Client: The target is a bacterial GIY-YIG domain-containing protein, and the binder is a 63-residue minibinder.

Target sequence: MNEAILYILYSPLHKAIKIGISDISGRRFASHRTKGWILIKYWHFFERDKARQVESIVLNTLRQRHGHFLDKADMPQNGYTETFDASKITRRALIRMVNKAIKES

Starting binder: MEDEYTKEFPADTSYEEIIKFAKEAAKELRASGESSSVPVVEVDIEISKDDPSPYLVTIRLAQ

Structure prediction before any mutation:
């Protein structure tokens, strides 16, 4: 299956926002939901390579400006390096970055 | 011809079930021929975290 989902999650517990890629099965969301992560929005890509390109553009921008937020001790499950302080980046700003990267790709 | 699909889901609906609906809607949007220039479909989900009312899921072509 070549399709992919680029998603945005929010954790009220950590005051953190996360971006990531999943297949379309949804099993990855079940794991994050049990840890209190709320699905905010996602994009369904019909080509996984484009989803990876968009994610890379957005993550590079975020890491340069903010660094990652949570450590492995805070988030033992996979994905802590893709988390950002929600007080410094809003979900609307992150959505705009994704939409801009889609247009540029 | 539909540019957008919207559906409410009960608060106990799994994300897997919502994604399944969105996957079928995304395929229908792409198949309409109007999505051929941008192979991405945007899925907005409005969820109340504390005691969620029905999820409101909107699916549309990416801008």
């Amino acid at each position: 299956m070549n399709e992919a989902i680029l998603y945005i999650l929010y954790s009220p517990l950590h005051k953190a926002i996360k971006i990531g890629i999943s297949d379309i099965s949804g099993r990855r969301f079940a794991s994050h939901r049990t840890k209190g992560w709320i699905l905010i929005k996602y994009w369904h890509f019909f080509e996984r390579d484009k989803a990876r390109q968009v994610e890379s553009i957005v993550l590079n921008t975020l890491r340069q400006r903010h660094g990652h937020f949570l450590d492995k001790a805070d988030m033992p499950q996979n994905g802590y390096t893709e988390t950002f302080d929600a007080s410094k980046i809003t979900r609307r700003a992150l959505i705009r970055m994704v939409n801009k990267a889609i247009k540029e790709s | 011809m539909e540019d957008e699909y919207t559906k409410e889901f009960p608060a106990d609906t799994s994300y897997e079930e919502i994604i399944k609906f969105a996957k079928e809607a995304a395929k229908e949007l792409r198949a309409s021929g109007e999505s051929s220039s941008v192979p991405v479909v945007e899925v907005d989900i409005e969820i109340s975290k504390d005691d969620p009312s029905p999820y409101l899921v909107t699916i549309r072509l990416a801008q």

What is the site like?

Consultant: It centers on the target strand from Leu39 to His44. The binder's second strand pairs with it through backbone hydrogen bonds, while the binder's first helix lies against target residues including Phe29, Tyr42 and Phe46. All structures and effects here are computed rather than measured, with each outcome drawn from a comparison of predicted interface scores.

Client: Each mutant is built on the template, the best design so far, and compared with it. What does p.Val43Glu do?

Consultant: It is predicted to be harmful. Binder Val43, in the second strand, pairs its backbone with target Tyr42 and rests against that residue. With glutamate, no reliable complex emerges. A charge probably sits poorly against the aromatic ring, and glutamate favors strands less than valine does.

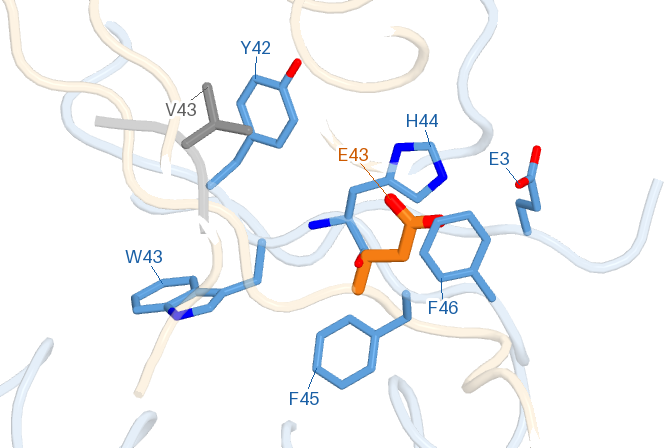
The p.Val43Glu mutant is laid onto the template's pose near target Tyr42 and His44, with the old side chain gray, the new one orange and target residues blue. Each close-up shows one of several predicted models, with close polar atoms joined by dashes; a bond that most other predictions lack is treated as absent in the text.

Client: And p.Val40Arg?

Consultant: That is a predicted loss. Binder Val40, in the loop before the second strand, nestles against target Trp43, Phe45 and Ile102. The arginine mutant has no dependable placement, plausibly because this greasy patch offers little to a long, charged side chain.

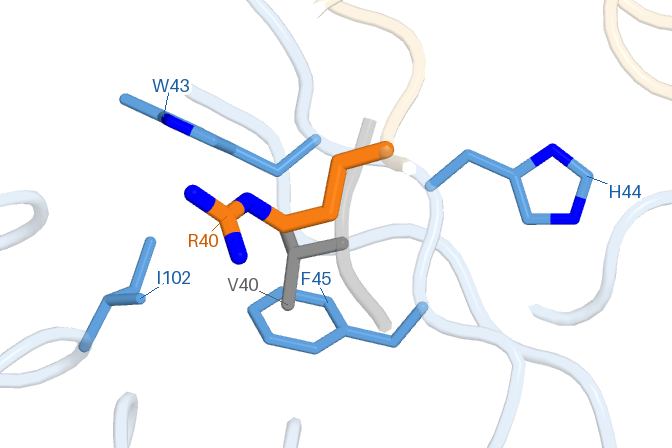
The p.Val40Arg swap is shown with target Trp43, Phe45 and Ile102.

Client: What about p.Val43Thr/p.Asp44Asn?

Consultant: The pair is inferior by the score. Threonine puts a hydroxyl where valine meets target Tyr42, and asparagine removes the charge behind binder Asp44's salt bridge to target Lys41. The binding mode becomes uncertain, and either swap could be responsible.

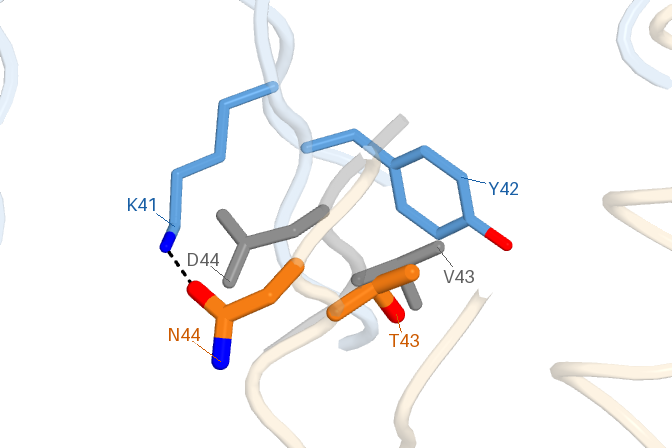
The p.Val43Thr/p.Asp44Asn swaps appear beside target Lys41 and Tyr42.

Client: How does p.Ile19Leu fare?

Consultant: It comes out as a predicted loss. Binder Ile19, in the first helix, contacts target Phe29 and Tyr42, whereas the leucine mutant cannot be placed with confidence. Both residues are equally large and nonpolar, so shape may matter: leucine branches farther from the backbone.

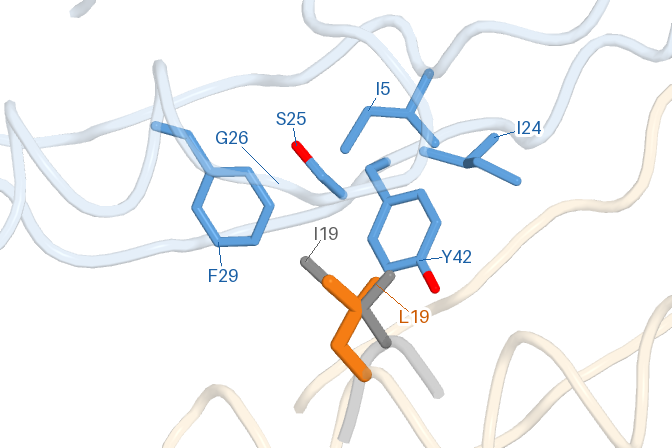
The p.Ile19Leu swap is drawn with target Ile5, Phe29 and Tyr42.

Client: What happens with p.Val41Trp?

Consultant: It too is predicted to be harmful. Binder Val41, in the second strand, shares backbone hydrogen bonding with target His44 and touches Phe46. Tryptophan leaves the pose unresolved, perhaps because its bulk crowds the strand pairing. The starting design remains the template.

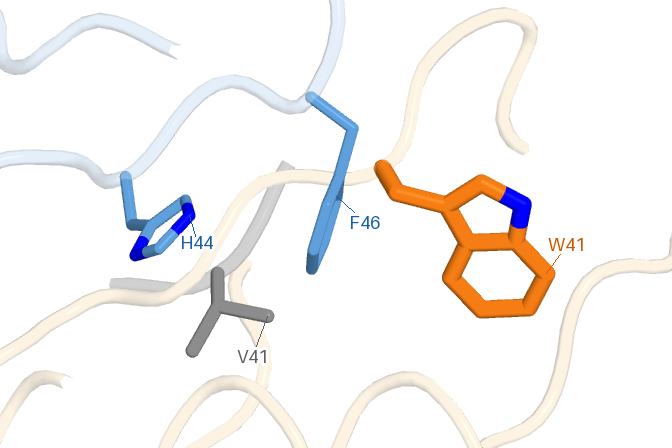
The p.Val41Trp mutant is laid onto the template's pose beside target His44 and Phe46.

Client: And p.Lys27Tyr?

Consultant: This mutant is superior by the score and becomes the template. Binder Lys27, in the first helix, has no lasting contact with the target. Tyrosine lies against target Phe46 and Glu3 and hydrogen-bonds to Glu3. A ring tipped with a hydroxyl seems well suited to an aromatic neighbor next to an acidic one.

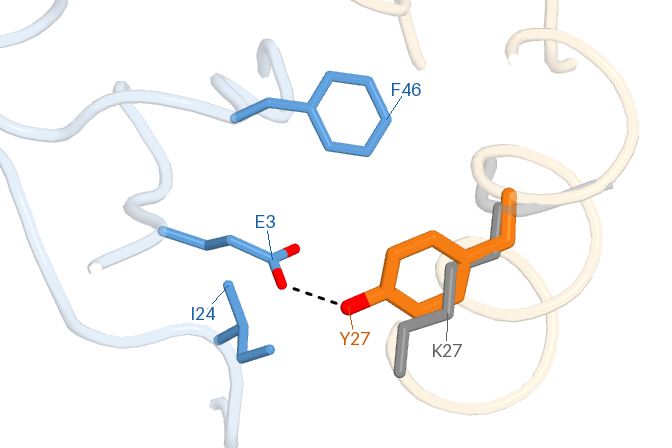
The p.Lys27Tyr swap is shown with target Glu3, Ile24 and Phe46.

Client: What does p.Ala26Ile do in the same helix?

Consultant: It is predicted to be harmless, with no real gain. Binder Ala26 touches target His44, and isoleucine reaches Phe46 as well. However, binder Tyr27 loses its own contact with Phe46, so one contact may simply replace another. The template keeps alanine.

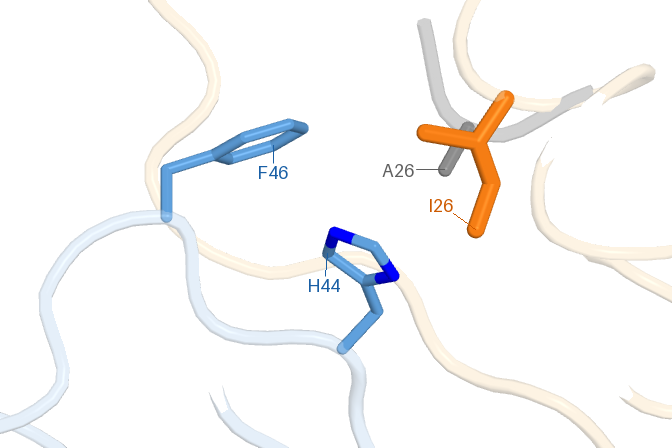
The p.Ala26Ile swap sits beside target His44 and Phe46.

Client: How about p.Tyr15Asp?

Consultant: The result is a predicted loss. Binder Tyr15, early in the first helix, contacts target Phe29, Arg33 and Leu39 and hydrogen-bonds to the Leu39 backbone. Aspartate still touches Phe29 and forms a salt bridge with Arg33, but no longer reaches Leu39. The backbone hydrogen bonds from binder Ala11 and Thr13 to Arg33 also disappear, as does binder Glu16's contact with target Gly26. The salt bridge apparently cannot repay all that.

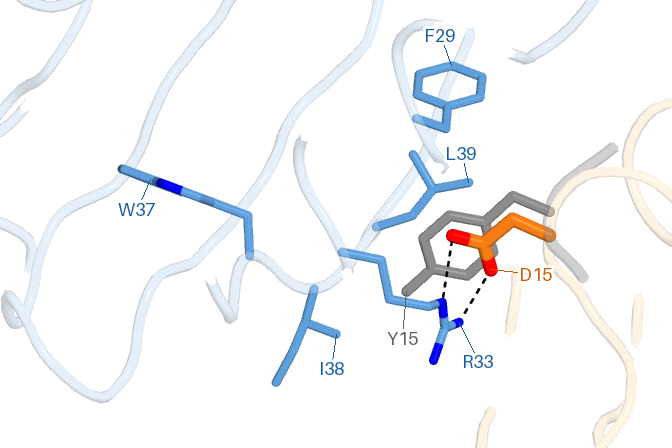
The p.Tyr15Asp swap is drawn with target Phe29, Arg33 and Leu39.

Client: And p.Tyr15Gln?

Consultant: That is a large predicted loss. Glutamine can form hydrogen bonds, yet this mutant yields no trustworthy pose. Both replacements suggest that the position needs tyrosine's broad ring and its reach to target Leu39.

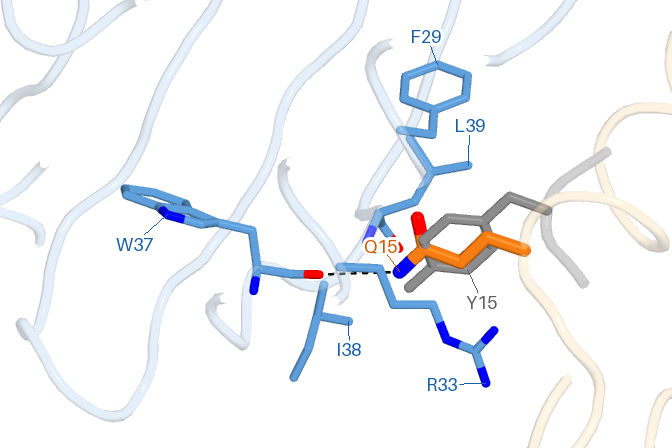
The p.Tyr15Gln swap is shown among target Phe29, Arg33 and Leu39.

Client: What about p.Val43Phe?

Consultant: It is far inferior by the score. Valine's fit against target Tyr42 gives way to an uncertain complex, although phenylalanine is also nonpolar. Taken with the glutamate and threonine mutants, this suggests a spot for a side chain that is both compact and nonpolar.

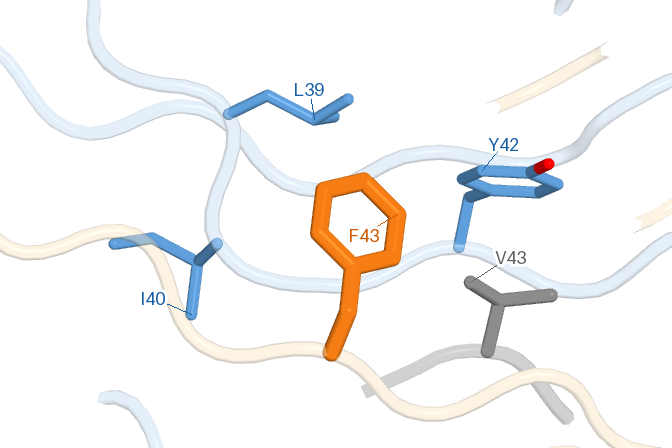
The p.Val43Phe mutant is laid onto the template's pose near target Leu39, Ile40 and Tyr42.

Client: How does p.Tyr27Phe compare?

Consultant: It is predicted to be harmful. Without the hydroxyl, the hydrogen bond to target Glu3 is gone and the ring only grazes Phe46. Binder Glu16 and Ile19 also lose contact with target Arg27 and Ile5, respectively. The hydroxyl probably holds the ring in place, and tyrosine stays.

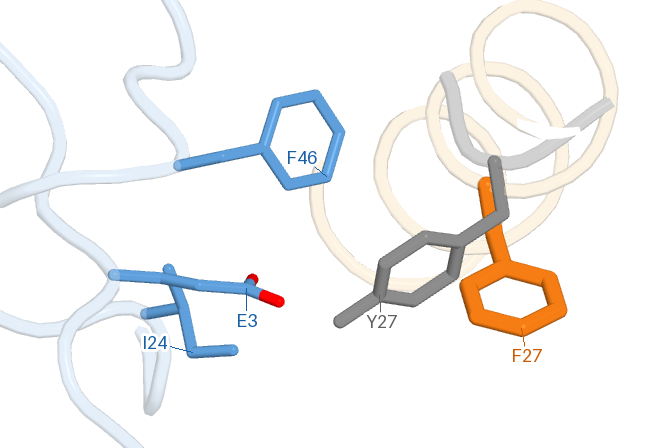
The p.Tyr27Phe swap appears with target Glu3, Ile24 and Phe46.

Client: And p.Ile19Val/p.Pro39Lys?

Consultant: Together they are predicted to be harmless, scoring about level with the template. Valine keeps target Phe29 and Tyr42 but loses Ile5. Binder Pro39, in a loop, only brushes target His44 and Phe46, whereas lysine makes a backbone hydrogen bond with Phe46 and a salt bridge with Glu47. Other contacts come and go, so gains and losses may cancel. Valine branches near the backbone like isoleucine, which might explain why it is tolerated here when leucine is not, but it is never tested alone. Neither swap is kept.

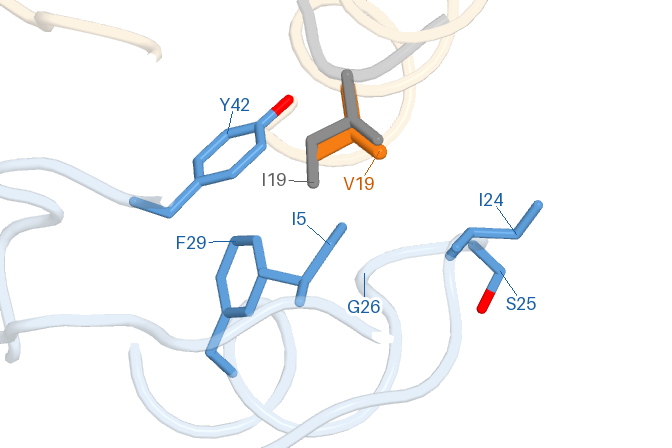
The p.Ile19Val swap is drawn with target Ile5, Phe29 and Tyr42.

Client: What does p.Ala62Phe do?

Consultant: It is predicted to be helpful and joins the template. Binder Ala62, in the loop at the chain's end, makes no consistent target contact. Phenylalanine lies against Asn99, Ile102 and Lys103 on a target helix. Its ring likely extends the interface by covering Ile102 and the nonpolar parts of its neighbors.

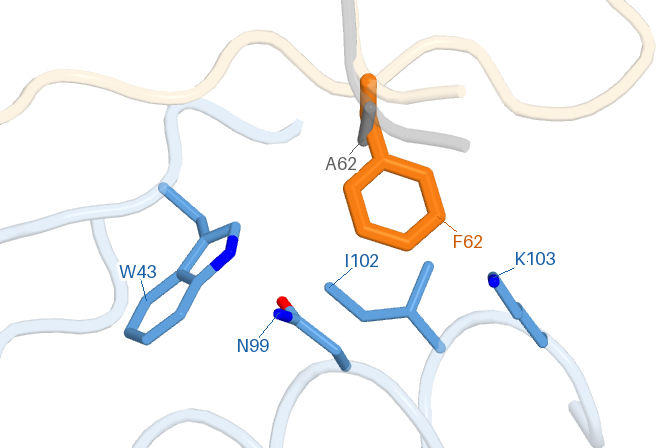
The p.Ala62Phe swap is shown with target Asn99, Ile102 and Lys103.

Client: And p.Phe62Ile?

Consultant: The predicted loss is large. Isoleucine retains only target Ile102. Farther off, binder Pro39 and Asp44 stop packing against target Phe46 and Lys41, and binder Ile45 loses its backbone hydrogen bond with target Ile40. Being nonpolar seems insufficient here without a ring's reach, so phenylalanine stays.

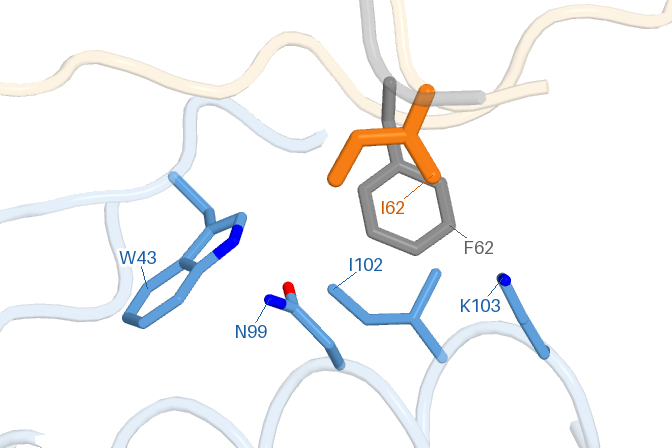
The p.Phe62Ile swap appears beside target Asn99, Ile102 and Lys103.

Client: What about p.Val40Ile?

Consultant: It gives a predicted gain and is carried forward. Isoleucine meets the same target residues as valine: Trp43, Phe45 and Ile102. Binder Val38 gains contact with target Glu47, while binder Val41 and Glu42 lose target Phe46 and Trp43. These shifts do not clearly explain the gain, though the extra carbon may fill the greasy patch better without bringing arginine's charge.

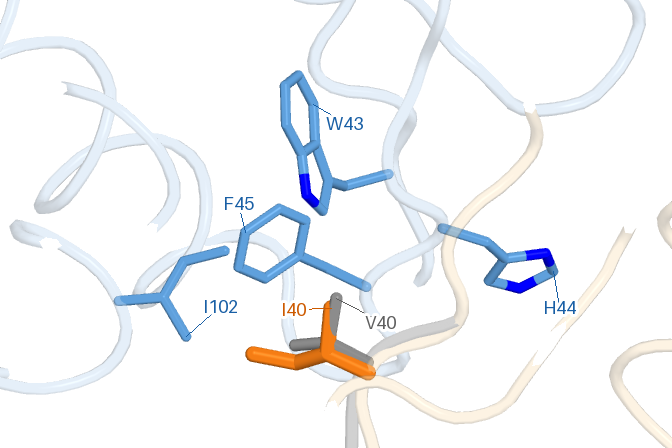
The p.Val40Ile swap is drawn with target Trp43, Phe45 and Ile102.

Client: How does p.Thr13Val fare?

Consultant: It is predicted to be harmless, leaving the template unchanged. This binder loop residue hydrogen-bonds to target Arg33 through its backbone, which valine does too, so the side chain probably matters little. Elsewhere, binder Val38 gains target Phe46 and binder Glu16 loses target Arg27.

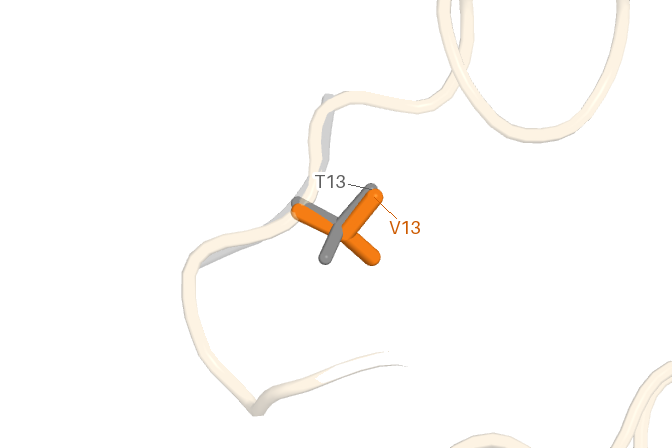
The p.Thr13Val swap is shown with no target residue close enough to draw.

Client: And p.Ala11Arg/p.Arg30Lys?

Consultant: The pair is superior by the score and becomes the template. Binder Ala11, in a loop, hardly touches target Arg33, while arginine there makes a backbone hydrogen bond to it. At binder position 30, in the first helix, lysine rests on target Phe46 just as arginine does. Neither swap can be credited alone, and since alanine makes that same bond in an earlier template, the contacts leave the gain largely unexplained.

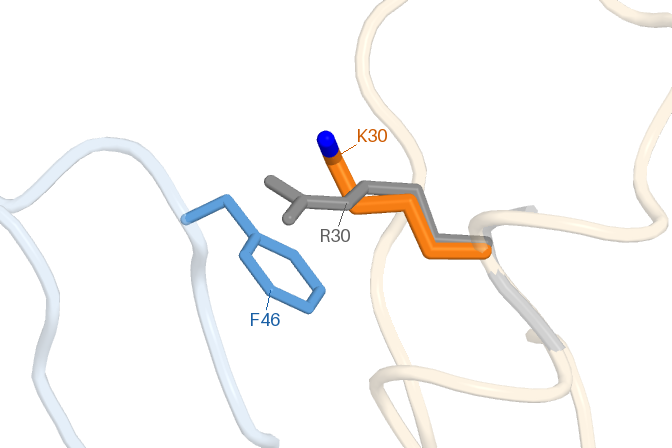
The p.Arg30Lys swap is shown beside target Phe46.

Client: Which design is best overall?

Consultant: This one, carrying p.Ala11Arg/p.Lys27Tyr/p.Arg30Lys/p.Val40Ile/p.Ala62Phe. It is far superior to the start by the score, and its interface is predicted with confidence.

Final binder: MEDEYTKEFPRDTSYEEIIKFAKEAAYELKASGESSSVPIVEVDIEISKDDPSPYLVTIRLFQ

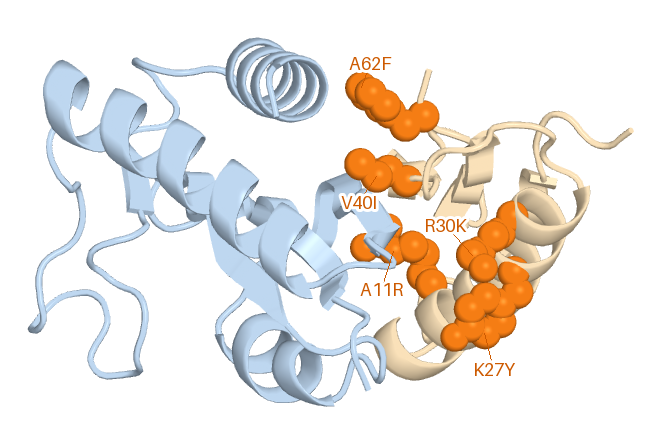
The whole final complex shows the target in pale blue, the binder in pale orange and side chains that differ from the start as orange spheres.

Client: So what does this target want from a binder?

Consultant: The predictions favor a binder strand paired with target Ile40, Tyr42 and His44, with compact valines at binder positions 41 and 43 and Asp44 retained opposite target Lys41. In the binder's helix, they favor Tyr15 reaching target Leu39, a side chain like Ile19 against target Phe29 and Tyr42, and Tyr27 with its hydroxyl on target Glu3. Binder Ile40 suits the nonpolar patch of target Trp43, Phe45 and Ile102, and a ring at binder position 62 covers the adjoining helix. Arg11 and Lys30 are favored as a pair, while binder positions 13 and 26 allow some latitude.

On the binder, the predictions argue against charge at 40 or 43, bulky rings at 41 or 43, leucine at 19, smaller polar residues at 15, losing the hydroxyl at 27 and giving up the ring at 62.